User: The target is an endodeoxyribonuclease RusA family protein.

Target sequence: MKIDLIIRGNPPSKSNSYKIITIYGHGSLGKTPALKKYERDFELQVPATYKNQLTAYKWCRIYLAVYFDNNRQDLDNSAKIILDCLQKNEVIKNDRAVKFLSMEKRFDKINPRVEIQIEGIDE

Starting nanobody, numbered sequentially: QVQLQESGGGLVQPGGSLRLSCAASGRDKSLYEMSWFRQAPGKEREFVAVAQWGQTHTFYADSVQGRFTVSRDDAKNTVYLQMNSLKPEDTAVYYCAIDRPSKRSFATYYWGQGTQVTVSS

A model of the two together, with the target as the first chain:
């Protein structure tokens, strides 16, 4: 079972993803407006027909091609945000099911995005 | 090789509507994603809308959300952009584009020649 998905936008940089906020008199991490916007846009781009299609598989293999609008962003931070979004949107069941992850940095100044290929694995 | 032909541009008053078409032709008519971009004078080309792979889902730039509608006719290899409630800020050359699948570090596109949309009193 294979899923091909394209999500337009870039995850924000690590420094622009979280900020310290106060909850019950304690410092905690809250999401920035940039991260919230990326997550909302991600949700809007996931077709309903792609949800829960891999639940029959124990594992999955994921390939990410991330197109940045510049070379200042870290690929690993972007992958973490993308995987969290895939789980939140029920494309994958959880991060622990990811047995193989491959990622590649690319560039597109006018149309930053991630191209995602996911394959269910029975083993 | 793919050729893209836009049509439907013109002059319209604020609040008016236009419908753009982009027909794809050539050897590889099994097209991936067809999308719309625009370029206003003195500005960089920007994303407008796409009909994503799987043909039922669309995505829009914030500036046009709720006013523009993109659709596809896969039998005709044609993408449409219905533009409603047009504003002077929508004045631009509108381009149809196909994002080629690529292993290169930089994205490559096939572009149409563009169609002028002018919104003025």
């Amino acid at each position: 079972m294979k899923i091909d998905l394209i999500i337009r936008g870039n995850p924000p940089s690590k420094s622009n993803s979280y900020k310290i906020i106060t909850i019950y008199g304690h410092g905690s991490l809250g999401k920035t407006p940039a991260l919230k916007k990326y997550e909302r846009d991600f949700e809007l781009q996931v077709p309903a027909t792609y949800k829960n299609q891999l639940t029959a598989y124990k594992w999955c293999r994921i390939y990410l091609a991330v197109y940045f609008d510049n070379n200042r962003q870290d690929l690993d931070n972007s992958a973490k945000i993308i995987l969290d979004c895939l789980q939140k949107n029920e494309v994958i069941k959880n991060d622990r099911a990811v047995k193989f992850l491959s990622m590649e940095k690319r560039f597109d100044k006018i149309n930053p995005r991630v191209e995602i290929q996911i394959e269910g694995i029975d083993e | 090789q793919v050729q893209l032909q836009e049509s439907g541009g013109g002059l319209v008053q604020p609040g008016g509507s236009l419908r753009l078409s982009c027909a794809a032709s050539g050897r590889d008519k099994s097209l991936y994603e067809m999308s719309w971009f625009r370029q206003a004078p003195g500005k960089e080309r920007e994303f407008v809308a796409v009909a994503q792979w799987g043909q039922t889902h669309t995505f829009y730039a914030d500036s046009v959300q709720g006013r523009f509608t993109v659709s596809r006719d896969d039998a005709k290899n044609t993408v449409y952009l219905q533009m409603n409630s047009l504003k002077p800020e929508d004045t631009a050359v509108y381009y149809c584009a196909i994002d080629r699948p690529s292993k290169r570090s930089f994205a490559t596109y096939y572009w149409g020649q563009g169609t002028q949309v002018t919104v003025s009193s």

Advisor: Every structure and binding outcome here is a computed prediction, not a measurement.

User: Would W53Y in the binder's CDR2 count as affinity-maturing?

Advisor: No, predicted affinity stays flat. W53 only grazes target D4 and Y50, and tyrosine makes no lasting contact, so there seems little to lose. The starting design remains the running best.

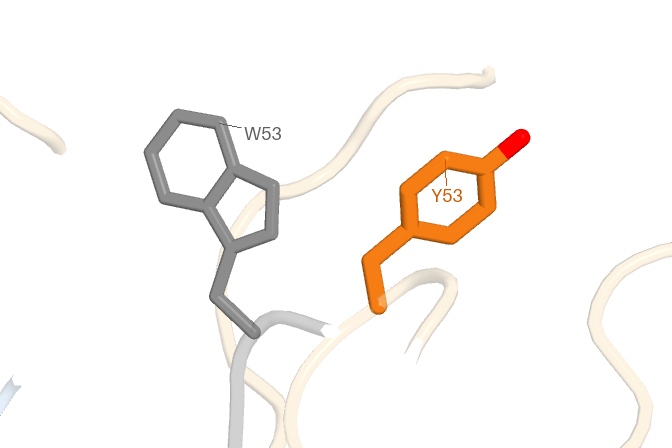
W53Y, with the old binder overlaid on the new pose, shows the old side chain gray and the new orange; target residues, blue in close-ups, are too distant to draw. These views use one predicted model apiece and draw its polar contacts as dashes; some don't hold up in repeat predictions, and the text doesn't count them.

User: Does H57Y+S105Q hurt or help binding?

Advisor: It is predicted to hurt. In CDR2, H57 rests against target L44 and Q45 and hydrogen-bonds to their backbone, while S105 in CDR3 pairs backbone to backbone with target F107. The variant has no reliable pose. Tyrosine may be too bulky, but the two effects cannot be separated.

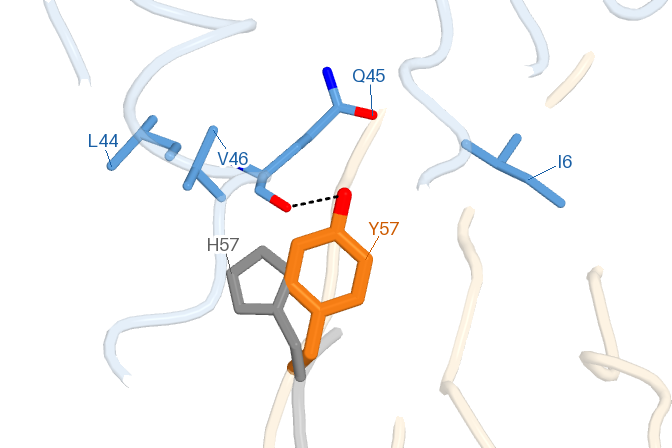
H57Y beside target I6, L44, Q45 and V46.

User: Following F59D+S105D, how does the binder compare with the running best?

Advisor: It is expected to bind worse. F59 in CDR2 lies against target R8, D41 and Q45. Aspartate removes that ring and could repel D41, though the variant's placement is too uncertain to confirm this or clear S105D.

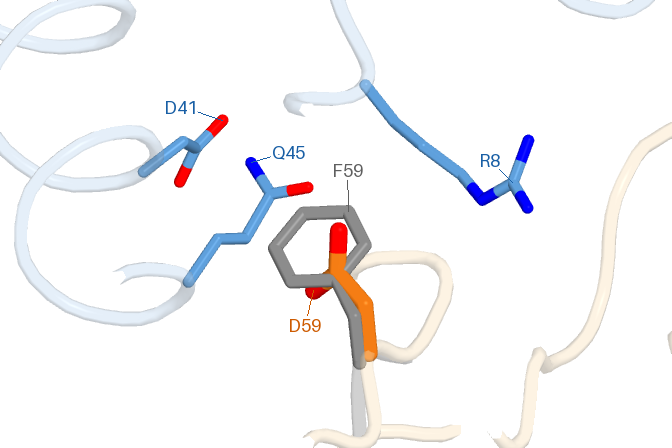
F59D, overlaid on the earlier pose, with target R8, D41 and Q45.

User: I'm considering ordering F59N alone. Does it bind better or worse?

Advisor: Worse; predicted binding drops, and no dependable pose emerges. Asparagine is neutral, so losing the ring's packing against target R8, D41 and Q45 appears costly even without added charge.

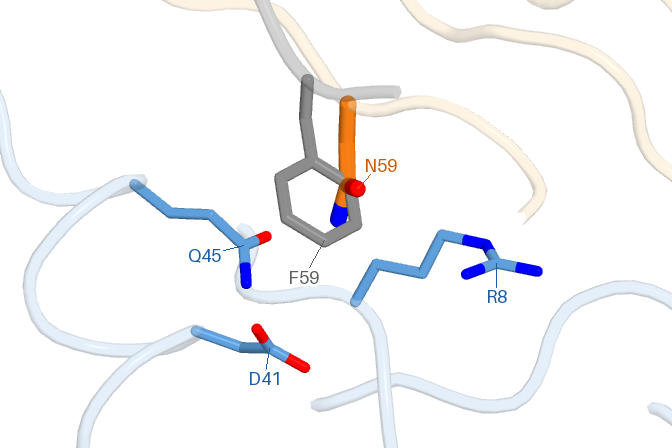
F59N beside target R8, D41 and Q45.

User: Would V50F+H57Y+R104Y mature affinity?

Advisor: No, it erodes predicted affinity. Binder V50 sits against target R8, H57 holds target L44 and Q45, and R104 brushes target R106. Larger rings might crowd CDR2, but without a trustworthy pose no single substitution can be blamed.

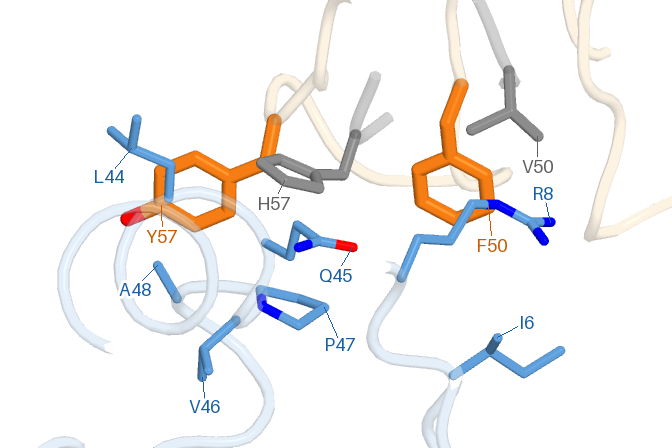
H57Y+V50F with target I6, R8, L44, Q45, V46, P47 and A48.

User: Say whether H57L hurts or helps.

Advisor: It hurts modelled binding and leaves the pose unresolved. Leucine's side chain cannot replace histidine's hydrogen bonds to the target backbone at L44 and Q45, suggesting that this position needs a donor.

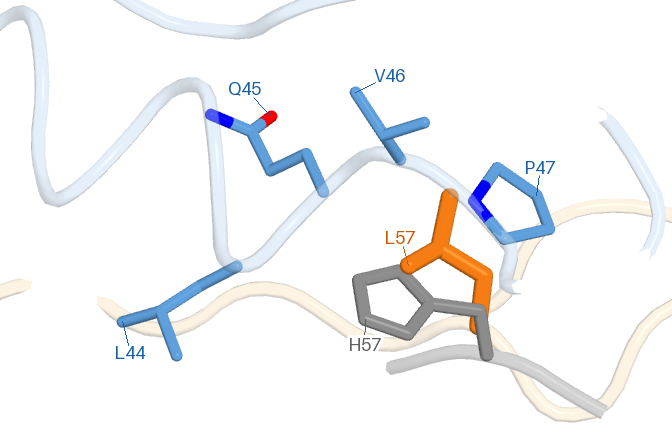
H57L beside target L44, Q45, V46 and P47.

User: How does Y32H+H57N compare with the running best?

Advisor: It is predicted to bind better and becomes the running best. N57 keeps a hydrogen bond to target Q45's backbone and trades the L44 contacts for packing against P47. A compact donor plausibly suits this helix end. Neither residue at CDR1 position 32 steadily touches the target, so H57N is the likelier contributor, though it is not tested alone.

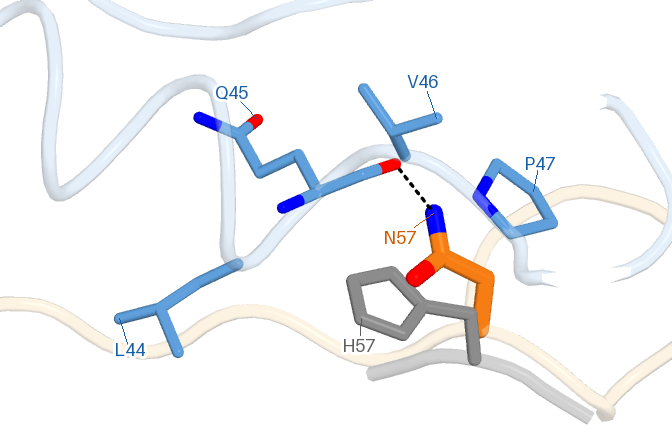
H57N beside target L44, Q45, V46 and P47.

User: If I order S105D+F106I on that background, should I expect better or worse binding?

Advisor: Neither; predicted binding is about the same, so the pair is dropped. D105 retains the backbone pairing with target F107, which needs no particular side chain. I106 loses most of F106's packing against that residue, apparently at little cost.

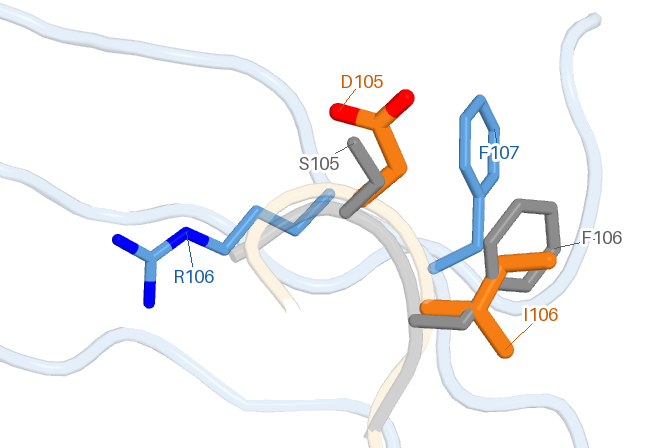
S105D+F106I beside target R106 and F107.

User: Is R104M+S105E+Y109T an affinity-maturing change?

Advisor: No, computed affinity stays flat, and the running best stands. M104 loses a faint contact with target R106, while E105 grazes R106 instead of pairing with F107. Binder Y109 hydrogen-bonds to target D108, N111 and R113, whereas threonine only skims D108 and R113.

The pose shifts, breaking binder D99's salt bridge to target R113 and F106's packing against target F107. New contacts may compensate: binder E44 and R45 lean on target K109 and I110 respectively, and Q52 bonds to target Q45's backbone.

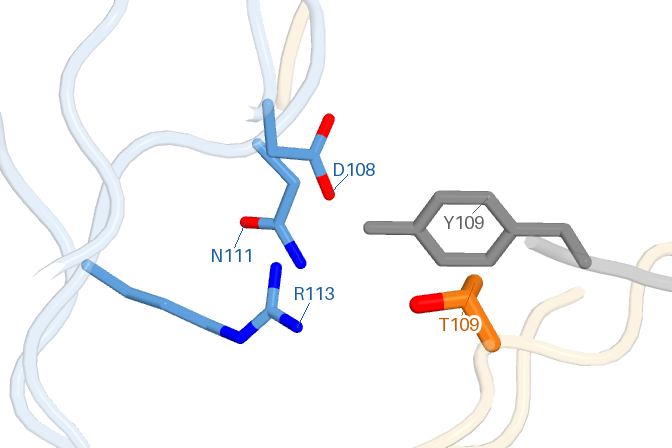
Y109T beside target D108, N111 and R113.

User: Does E33D+Q52Y+F106V help or hurt?

Advisor: It helps predicted binding, and all three substitutions carry forward. In the running best, CDR1's E33 merely brushes target I6; the shorter aspartate forms a salt bridge with target R8. In CDR2, Y52 exchanges glutamine's hydrogen bond to target I6's backbone for bonds to R8 and Q45. V106 gives up most of the packing against target F107, while binder E44 and Q55 settle against target K109 and P47 respectively. The new polar contacts may explain the gain, but credit belongs to the set.

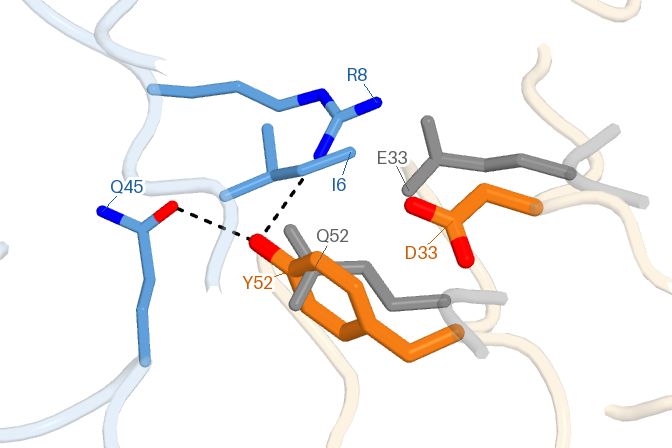
Q52Y+E33D beside target I6, R8 and Q45.

User: Following Y52N+K103R, how does the binder compare?

Advisor: It is predicted to bind far worse than the running best. N52 still hydrogen-bonds to target R8 but loses Q45, perhaps for lack of reach. In CDR3, R103 loses lysine's light contacts with target E104 and R106, and binder E44 stops packing against target K109. Either substitution could contribute.

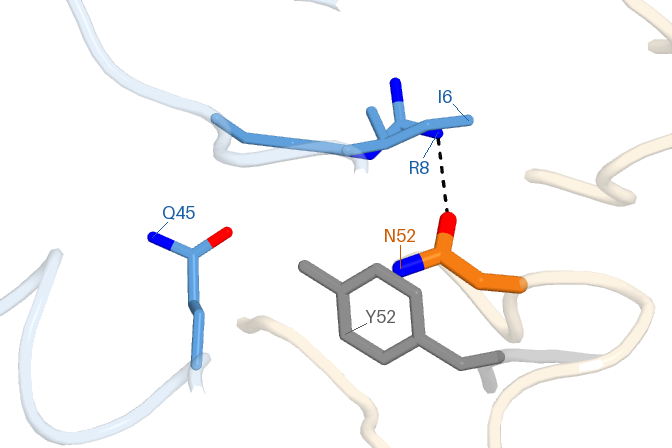
Y52N beside target I6, R8 and Q45.

User: I'm deciding whether to order Y52S+F59V+D99Y. Better or worse?

Advisor: Far worse; predicted binding drops sharply. The variant removes the tyrosine bonding to target R8 and Q45, the ring covering R8, D41 and Q45, and the CDR3 charge pairing with target R113. Any relief of repulsion between D99 and target E115 seems insufficient. No credible pose shows what the replacements do.

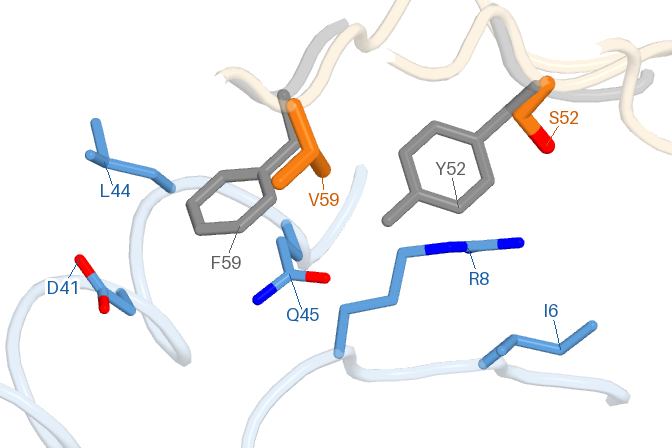
F59V+Y52S, overlaid on the earlier pose, with target I6, R8, D41, L44 and Q45.

User: Would Q55M+N57V count as affinity maturation?

Advisor: No, modelled affinity erodes. In CDR2, Q55 rests on target P47, whereas methionine finds no stable partner. N57, here bonded to target V46's backbone, gives way to a valine that only packs against Q45 and P47. Although binder Y52 gains packing against target I6, the result fits a need for a donor at 57, with Q55M possibly sharing the blame.

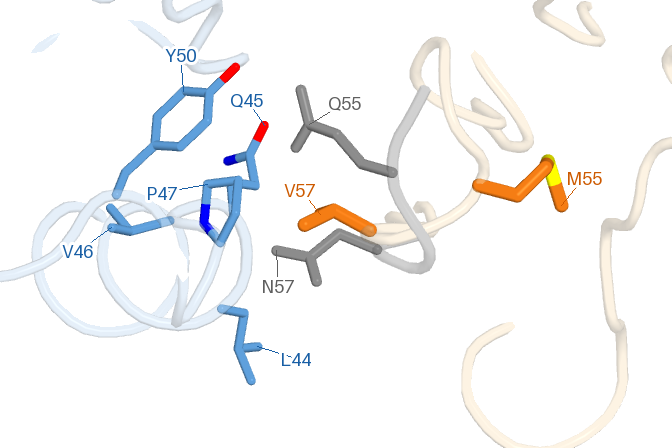
N57V+Q55M with target L44, Q45, V46, P47 and Y50.

User: Say whether F59L helps or hurts.

Advisor: It hurts predicted binding badly, and the binder cannot be placed reliably. Leucine is hydrophobic too, so the surface formed by target R8, D41 and Q45 probably needs phenylalanine's broad, flat ring.

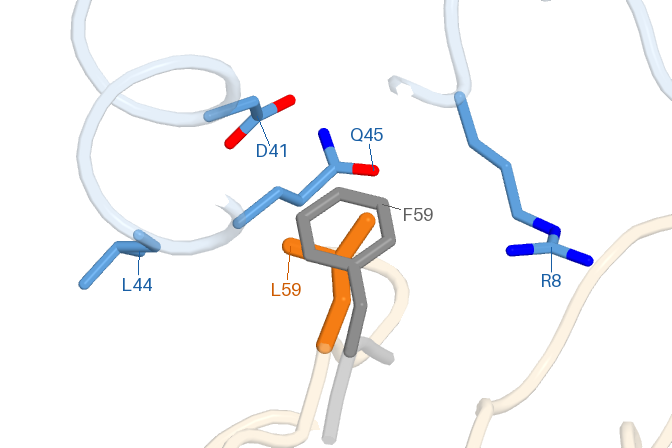
F59L beside target R8, D41, L44 and Q45.

User: How does G54A compare with the running best?

Advisor: It is expected to bind better and is kept. This CDR2 glycine has no persistent contact, and alanine just grazes target Y50, which hardly explains the gain. The methyl group may instead reshape or stiffen the loop: binder Y52 now packs against target I6, Q55 bonds to I6's backbone, and F59 reaches target L44. Meanwhile, target R8 loses V50's packing and Y52's hydrogen bond, and target K109 loses E44's packing.

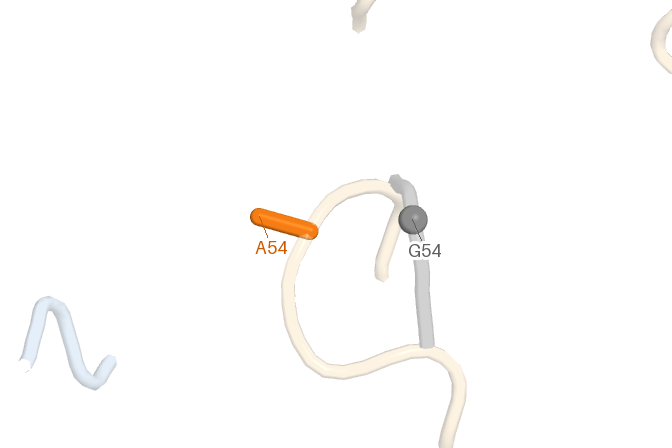
G54A, with the old binder overlaid on the new pose and no target residue near enough to draw.

User: Should I expect better or worse binding if I order Y52Q+Q55G?

Advisor: Far worse; computed binding falls steeply. Q52 bonds to the target backbone at I6 and Q45 but lacks tyrosine's packing against I6. Glycine loses Q55's bond to I6's backbone and its packing against target Y50, and may loosen the loop. Binder Y109 also slips off target I110. Binder A54 gains packing against Y50 and N57 a bond to target L44's backbone, apparently too little to compensate.

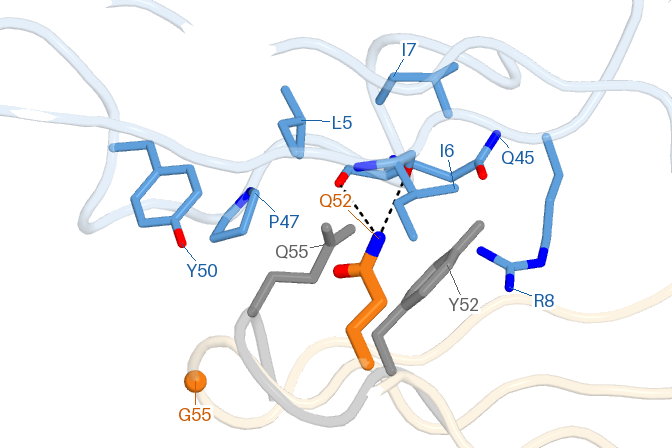
Y52Q+Q55G with target L5, I6, I7, R8, Q45, P47 and Y50.

User: Which design is best overall?

Advisor: The one carrying Y32H+E33D+Q52Y+G54A+H57N+F106V. It is predicted to bind far better than the start, with moderate confidence in its interface.

Final sequence: QVQLQESGGGLVQPGGSLRLSCAASGRDKSLHDMSWFRQAPGKEREFVAVAYWAQTNTFYADSVQGRFTVSRDDAKNTVYLQMNSLKPEDTAVYYCAIDRPSKRSVATYYWGQGTQVTVSS

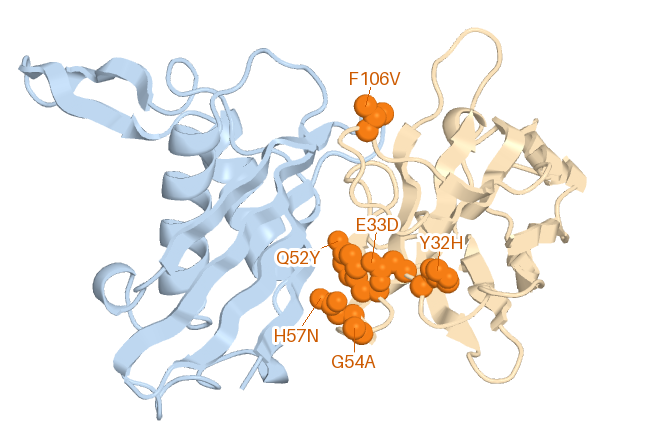
The final complex, with the target pale blue, the binder pale orange and side chains that differ from the start as orange spheres.

User: What does this target want from a binder?

Advisor: The predictions favor a CDR2 combining aromatic packing with hydrogen bonds to the target backbone. The clearest preference is phenylalanine at 59, against target R8, D41, L44 and Q45, and alanine beats glycine at 54. Combined substitutions also point to a compact donor such as asparagine at 57 for target Q45's backbone, tyrosine at 52 spanning target I6 and Q45, and glutamine at 55 reaching target I6 and Y50.

In CDR3, binder S105 and A107 pair with target F107's backbone, D99 bridges to target R113, and Y109 bonds to target D108, N111 and R113. Side chains at 104, 105, 106 and 109 tolerate the combinations tried, sometimes with a shifted pose. Framework contacts remain untested: aromatic F37 and W111 cover target I110, F47 meets target R8, and acidic E44 and D62 pair with target K109 and K37 respectively.

The predictions argue against smaller, nonaromatic residues at 59 or 52, aliphatic or bulky ones at 57, and removing the amide at 55.